Interviewer: The target is thioredoxin from Moheibacter: MFVEIAEDNLQEVLNQNPKVLVQFGATWCGNCRLLKPKVKRLAEAYPEIQFIYVDAEKFPESRKLAEVNNLPTFAIFKDGKFVNQVVTSKEEHLKEITNEIAGL

The starting nanobody is: QVQLQESGGGLVQAGGSLRLSCAASGYTDSIDIMGWYRQAPGKEREFVAAIYWDGETYYADSVKGRFTISRDNAKNTVYLQMNSLKPEDTAVYYCAAGRGDRIRPAYWGQGTQVTVSS

Predicted structure:
Amino acid sequence: MFVEIAEDNLQEVLNQNPKVLVQFGATWCGNCRLLKPKVKRLAEAYPEIQFIYVDAEKFPESRKLAEVNNLPTFAIFKDGKFVNQVVTSKEEHLKEITNEIAGL
Amino acid sequence: QVQLQESGGGLVQAGGSLRLSCAASGYTDSIDIMGWYRQAPGKEREFVAAIYWDGETYYADSVKGRFTISRDNAKNTVYLQMNSLKPEDTAVYYCAAGRGDRIRPAYWGQGTQVTVSS
């Protein structure tokens, strides 16, 4: 399932879902715009993973749950704990980090 | 380094139109996106419109249908055509530019005042 948060509450989402993949983005970020549809398609293929989009400019507390300097940043969480992240514009790298959380 | 120069601001009656221009100069090789933000007194700066490297455009909901962003790539110039202006459009309008992989624009103009009287 793919959800874009509307409030600065990512920690609550992490507490409620065993496997979470987060895309951090922003309105300005053109590569975030291009990758977002690809993330939505992955969410259909991995129903056991909760996919979340976070606007890192609007939601500073949620941004702090990973190290978000450049965009898009994809971060994975297991049982509420940070596991890994990648900054990438490549679908191949997105698939790799998705496979990582899927295998946990 | 990139310098951004806005022009075209001013005073206009509600319902009227203005056209803003922004010219980019300097080392523009890494500029993927140009756009506009605005800031009203006592409020946070907000996104208005952007044009991406592929020609796609994006607008804030509050201006969609009334404002049009366009770009002249040969001159590194972006335009904002503002139609059907309302008093709530009153703000300093800032040209912005930067890379497509950043949270925020790297480069900003000095701003141009737009005042819409009722």

Designer: Every structure and every effect on binding here is a computed prediction, not a measurement.

Interviewer: Numbering each chain sequentially, what does R99S in the binder's CDR3 do?

Designer: It is predicted to be deleterious, so the starting design stays the parent. Binder R99 hydrogen-bonds to target W28 through its backbone, and serine keeps that bond. The contacts don't explain the loss.

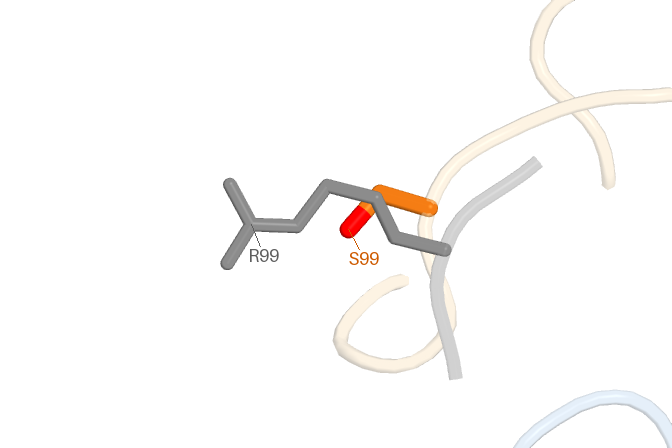
R99S is shown with the old side chain gray and the new one orange, while target residues, blue in close-ups, are too distant to appear. In every panel, a dashed line is a polar contact in that particular model; the text counts only contacts that most of the models share.

Interviewer: And P105M, in the same loop?

Designer: That swap is predicted to be neutral and isn't kept. Methionine rests against target W28 as proline does, but the pose shifts. Binder Y37 trades its packing against W28 for hydrogen bonds to target W28 and E57, while binder A96 loses its contact with W28. The gains and losses may cancel.

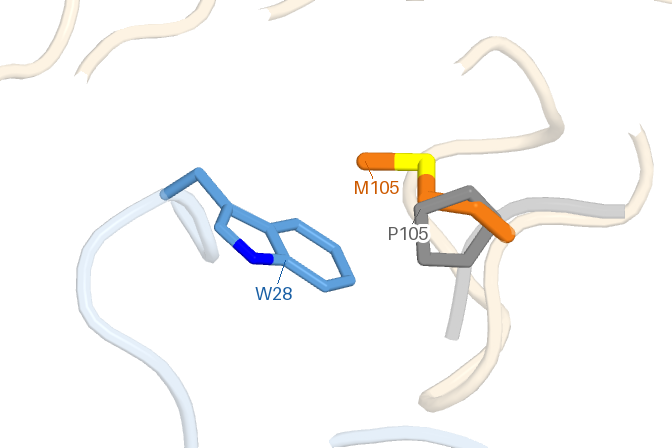
P105M appears beside target W28, with the old binder laid onto the new pose.

Interviewer: What about R104I, also in CDR3?

Designer: The modelled interaction gets weaker. Binder R104 lies against target E57 and forms a salt bridge with it. Isoleucine keeps the packing but has no charge to pair with the glutamate, which probably costs more than a new contact between binder Y58 and target G30 repays.

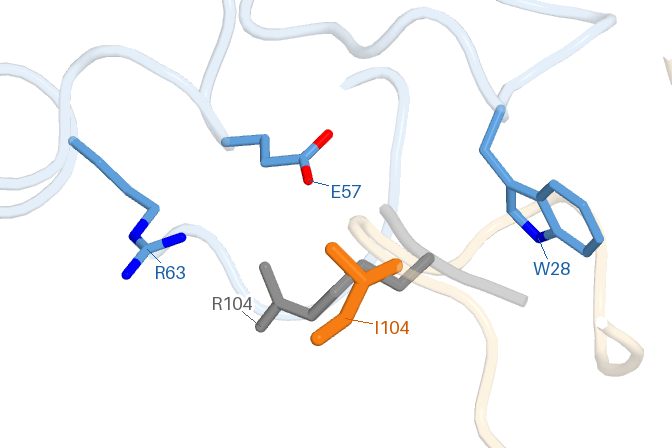
R104I is shown with target W28, E57 and R63.

Interviewer: How does the P105H mutant fare?

Designer: It is predicted to be strongly deleterious. The parent's proline sits against target W28, but this mutant can't be placed on the target with confidence, so there are no new contacts to interpret.

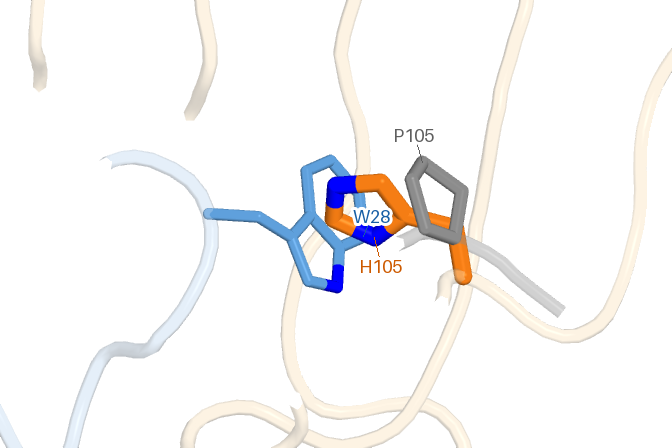
P105H appears beside target W28, with the mutant laid onto the parent's pose.

Interviewer: And P105I?

Designer: The modelled interaction gets much weaker, again with no reliable pose. Being hydrophobic is evidently not enough beside target W28. Perhaps flexible methionine can adapt to the space proline fills, while a histidine ring or a branched isoleucine cannot.

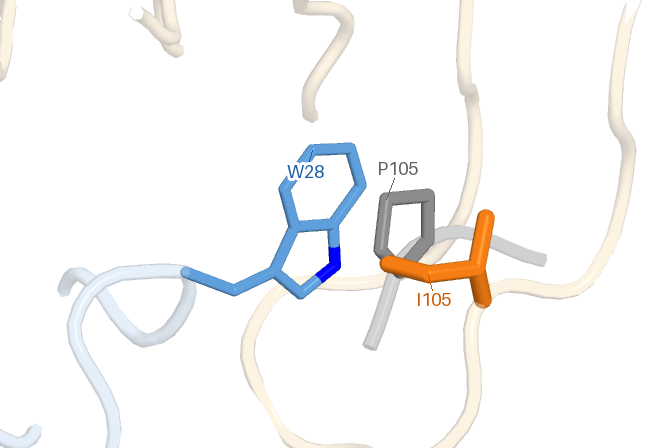
P105I is shown next to target W28.

Interviewer: What happens with Y52W in CDR2?

Designer: The prediction is strongly deleterious. Binder Y52 hydrogen-bonds to the backbone of target T27 and leans on target G30 and R33, whereas the mutant has no dependable placement. Tryptophan may simply be too large for this spot.

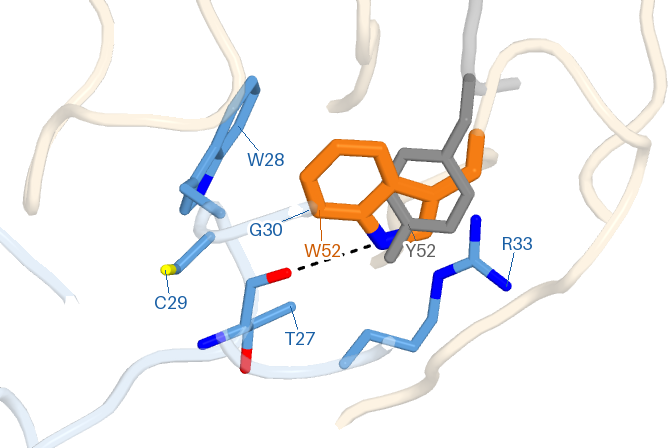
Y52W is shown among target T27, W28, C29, G30 and R33.

Interviewer: And T57A, in the same loop?

Designer: It is predicted to be beneficial, and this mutant becomes the parent. Neither threonine nor alanine touches the target steadily, but neighboring binder Y58 gains hydrogen bonds to the backbone of target W28 and G30, plus packing against W28. The effect looks indirect: a smaller side chain may let the loop present that tyrosine better.

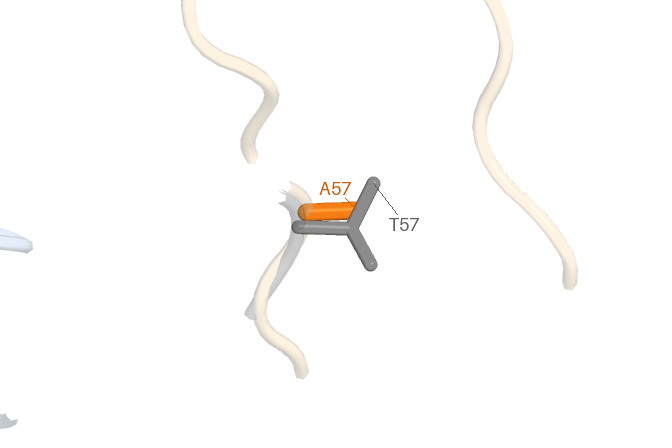
T57A is shown with the old binder laid onto the new pose.

Interviewer: What does I33L in CDR1 do?

Designer: The modelled interaction gets stronger, so the parent now carries I33L+T57A. Both side chains press against target W28. Leucine has the same size but branches farther from the backbone, which might ease the fit, though the contacts show no difference.

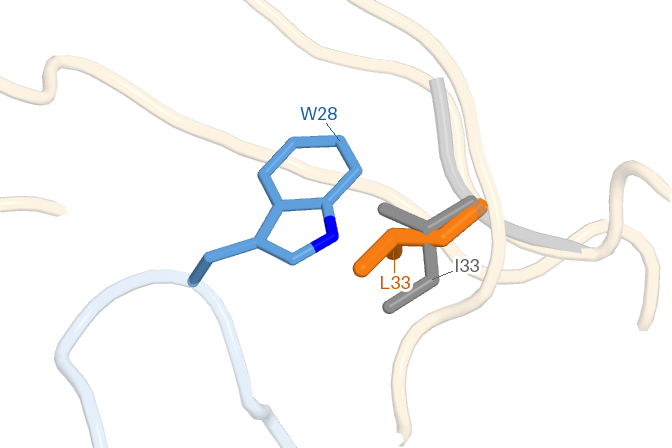
I33L is shown beside target W28.

Interviewer: How about R102H in CDR3?

Designer: It comes out neutral in the prediction, and arginine stays. Binder R102 hydrogen-bonds to target N70, while histidine only grazes target W28, N70 and L71. Binder D101 picks up a hydrogen bond to N70, which may compensate.

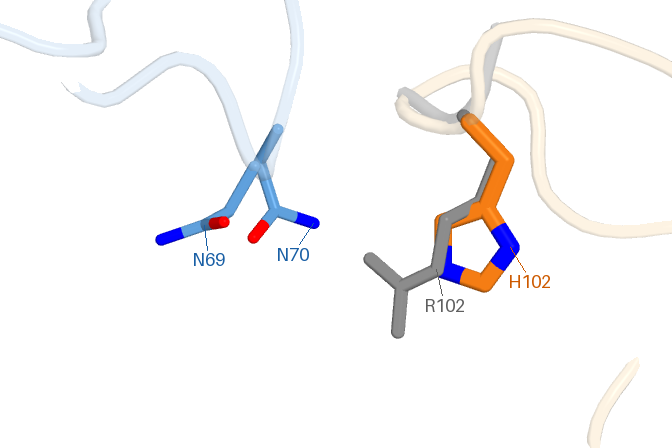
R102H is shown with target N69 and N70.

Interviewer: And R104D?

Designer: This swap is predicted to be deleterious. The salt bridge to target E57 gives way to two negative charges close together, and binder I103 loses its contact with target A56. Taken with the isoleucine mutant, that suggests the positive charge is what matters here.

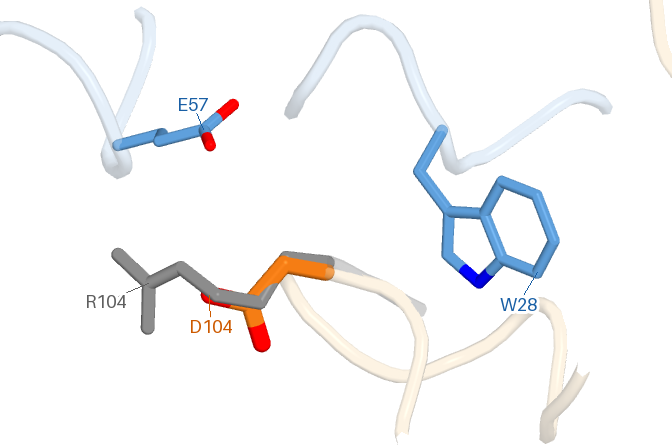
R104D is shown with target W28 and E57.

Interviewer: What comes of Y59Q in CDR2?

Designer: The modelled interaction is about unchanged, and the parent stands. Binder residue 59 hydrogen-bonds to target R33 through its own backbone, which glutamine supplies just as tyrosine does.

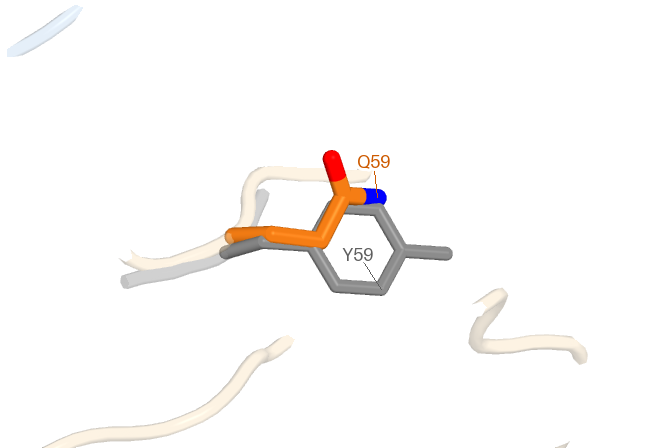
Y59Q is shown with no target residue near enough to draw.

Interviewer: Back in CDR3, what about R99F?

Designer: It is predicted to be strongly deleterious. The backbone bond to target W28 survives, but binder Y52 loses its hydrogen bond to the backbone of target G30, and binder D101 no longer rests against target N70. Since serine and phenylalanine both keep the W28 bond and both do worse, arginine's side chain may help hold the loop in shape.

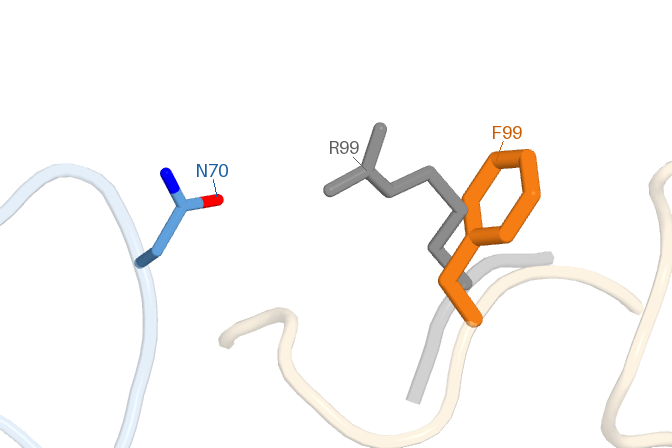
R99F is shown near target N70.

Interviewer: And A97V, nearby?

Designer: The modelled interaction weakens sharply. Alanine and valine each only brush target W28, and binder D101 loses its packing against target N70. That hardly explains so large an effect, although the added branching could distort the base of CDR3.

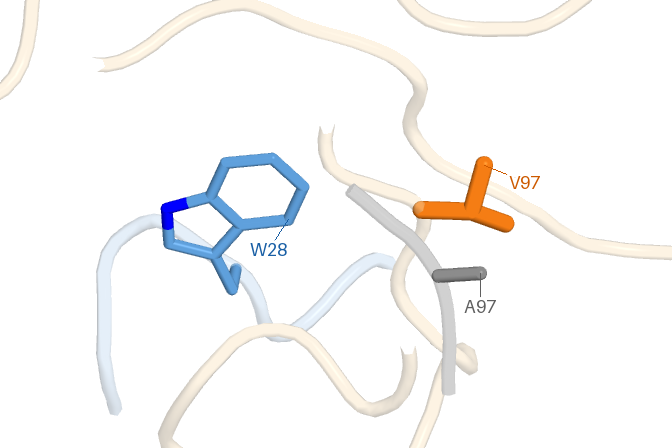
A97V is shown with target W28.

Interviewer: What does A96I do, one position earlier?

Designer: A strongly deleterious effect is predicted. Isoleucine still meets target W28 as alanine does, but binder Y37 loses its contact with that tryptophan, and binder D101 its contact with target N70. The extra bulk probably disturbs how the surrounding side chains close around W28.

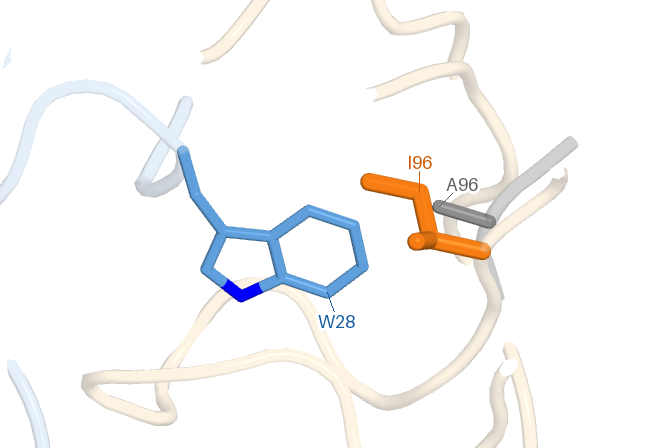
A96I is shown beside target W28.

Interviewer: How does Y52H turn out?

Designer: It is predicted to be neutral, and isn't carried forward. In this parent, binder Y52 hydrogen-bonds to the backbone of target G30 and N31 and lies against G30, while histidine makes no lasting contact. Those bonds therefore seem dispensable. The position may tolerate a smaller ring better than a larger one, though the tryptophan swap belongs to an earlier parent.

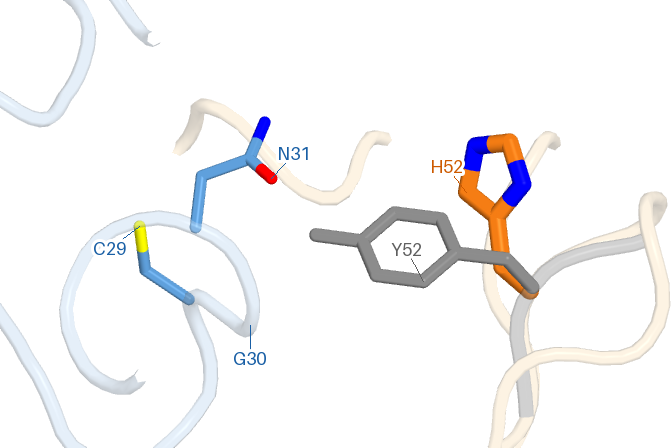
Y52H is shown with target C29, G30 and N31.

Interviewer: And A96F?

Designer: The modelled interaction gets far weaker. Alanine touches target W28, yet the larger phenylalanine holds no steady contact with the target. Binder Y52 lets go of target G30, and binder Y37 exchanges its packing against W28 for hydrogen bonds to target W28 and E57. As with isoleucine, the likely problem is lack of room, and the new bonds don't make up for it.

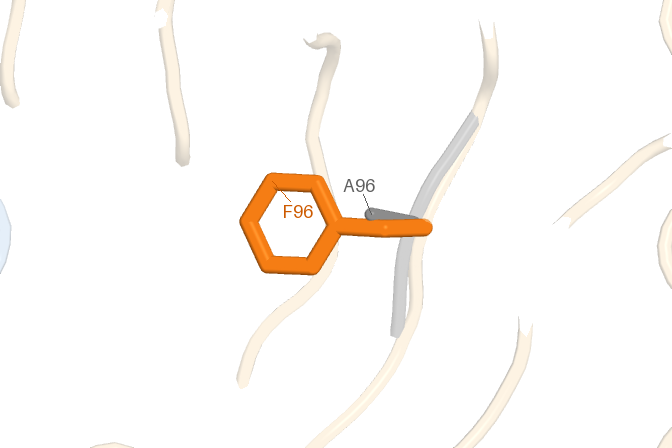
A96F is shown with the old binder laid onto the new pose.

Interviewer: What about L33G in CDR1?

Designer: The prediction is neutral, so leucine stays. Glycine scarcely reaches target W28, where leucine packs. Binder Y52 moves its hydrogen bonding from the backbone of target G30 and N31 to that of W28, and binder Y58 loses its bond there. This rearrangement may offset the missing side chain, so leucine's advantage over isoleucine can't be read as a simple need for hydrophobic bulk.

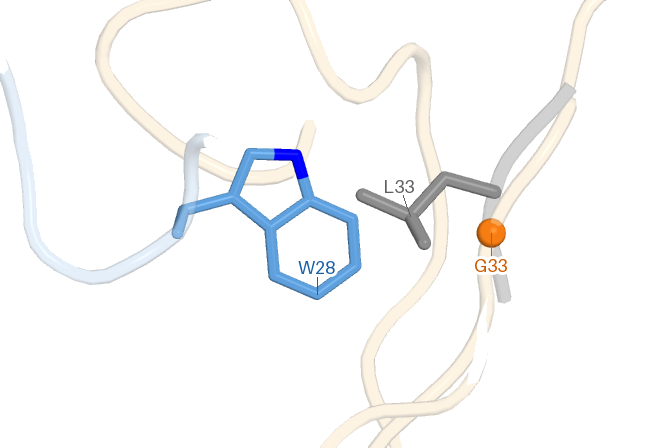
L33G is shown with target W28.

Interviewer: And Y59F?

Designer: The modelled interaction holds about level, and the swap isn't kept. The binder's backbone bond to target R33 persists, as it does with glutamine, so this side chain appears to matter little.

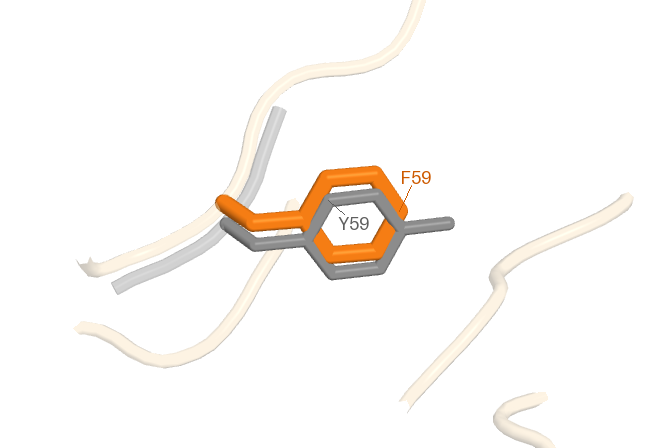
Y59F is shown with no target residue in range.

Interviewer: Which design is best overall?

Designer: The I33L+T57A mutant. Its modelled interaction is much stronger than the starting design's, and the predicted interface is moderately confident. Its sequence is: QVQLQESGGGLVQAGGSLRLSCAASGYTDSIDLMGWYRQAPGKEREFVAAIYWDGEAYYADSVKGRFTISRDNAKNTVYLQMNSLKPEDTAVYYCAAGRGDRIRPAYWGQGTQVTVSS

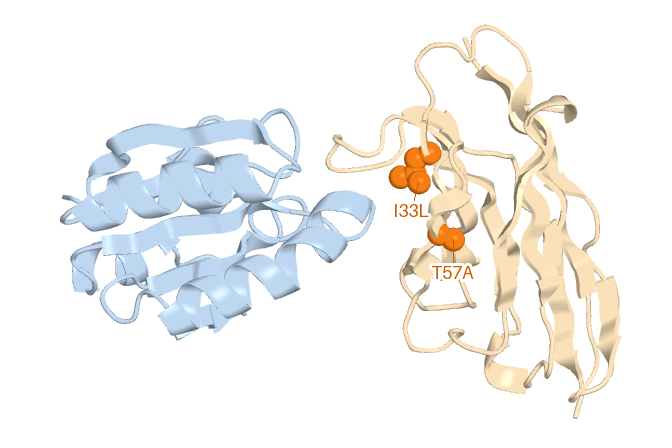
The whole final complex is shown with the target pale blue, the binder pale orange and the I33L+T57A side chains as orange spheres.

Interviewer: So what does this target want from a binder?

Designer: The predictions favor a close fit around target W28, built from binder L33, Y37, Y58, A96 and P105. They favor alanine at binder positions 96 and 97, and proline at 105, where methionine is tolerated. Leucine beats isoleucine at binder position 33, although glycine does about as well as leucine. Alanine at 57 seems to help binder Y58 reach the target's backbone.

Along CDR3, the predictions favor a positive charge at binder position 104 facing target E57, and arginine at 99, even though its hydrogen bond comes from the backbone. Binder D101 pairs backbone to backbone with target L71, and binder I103 lies against target A56, E57, R63 and L71, but no swap tests either. Binder position 59 accepts glutamine or phenylalanine, and positions 52 and 102 accept histidine, all without gain.

What the predictions disfavor in the binder is added bulk at 96 or 97, tryptophan at 52, histidine or isoleucine at 105, and giving up the arginine at 99 or 104.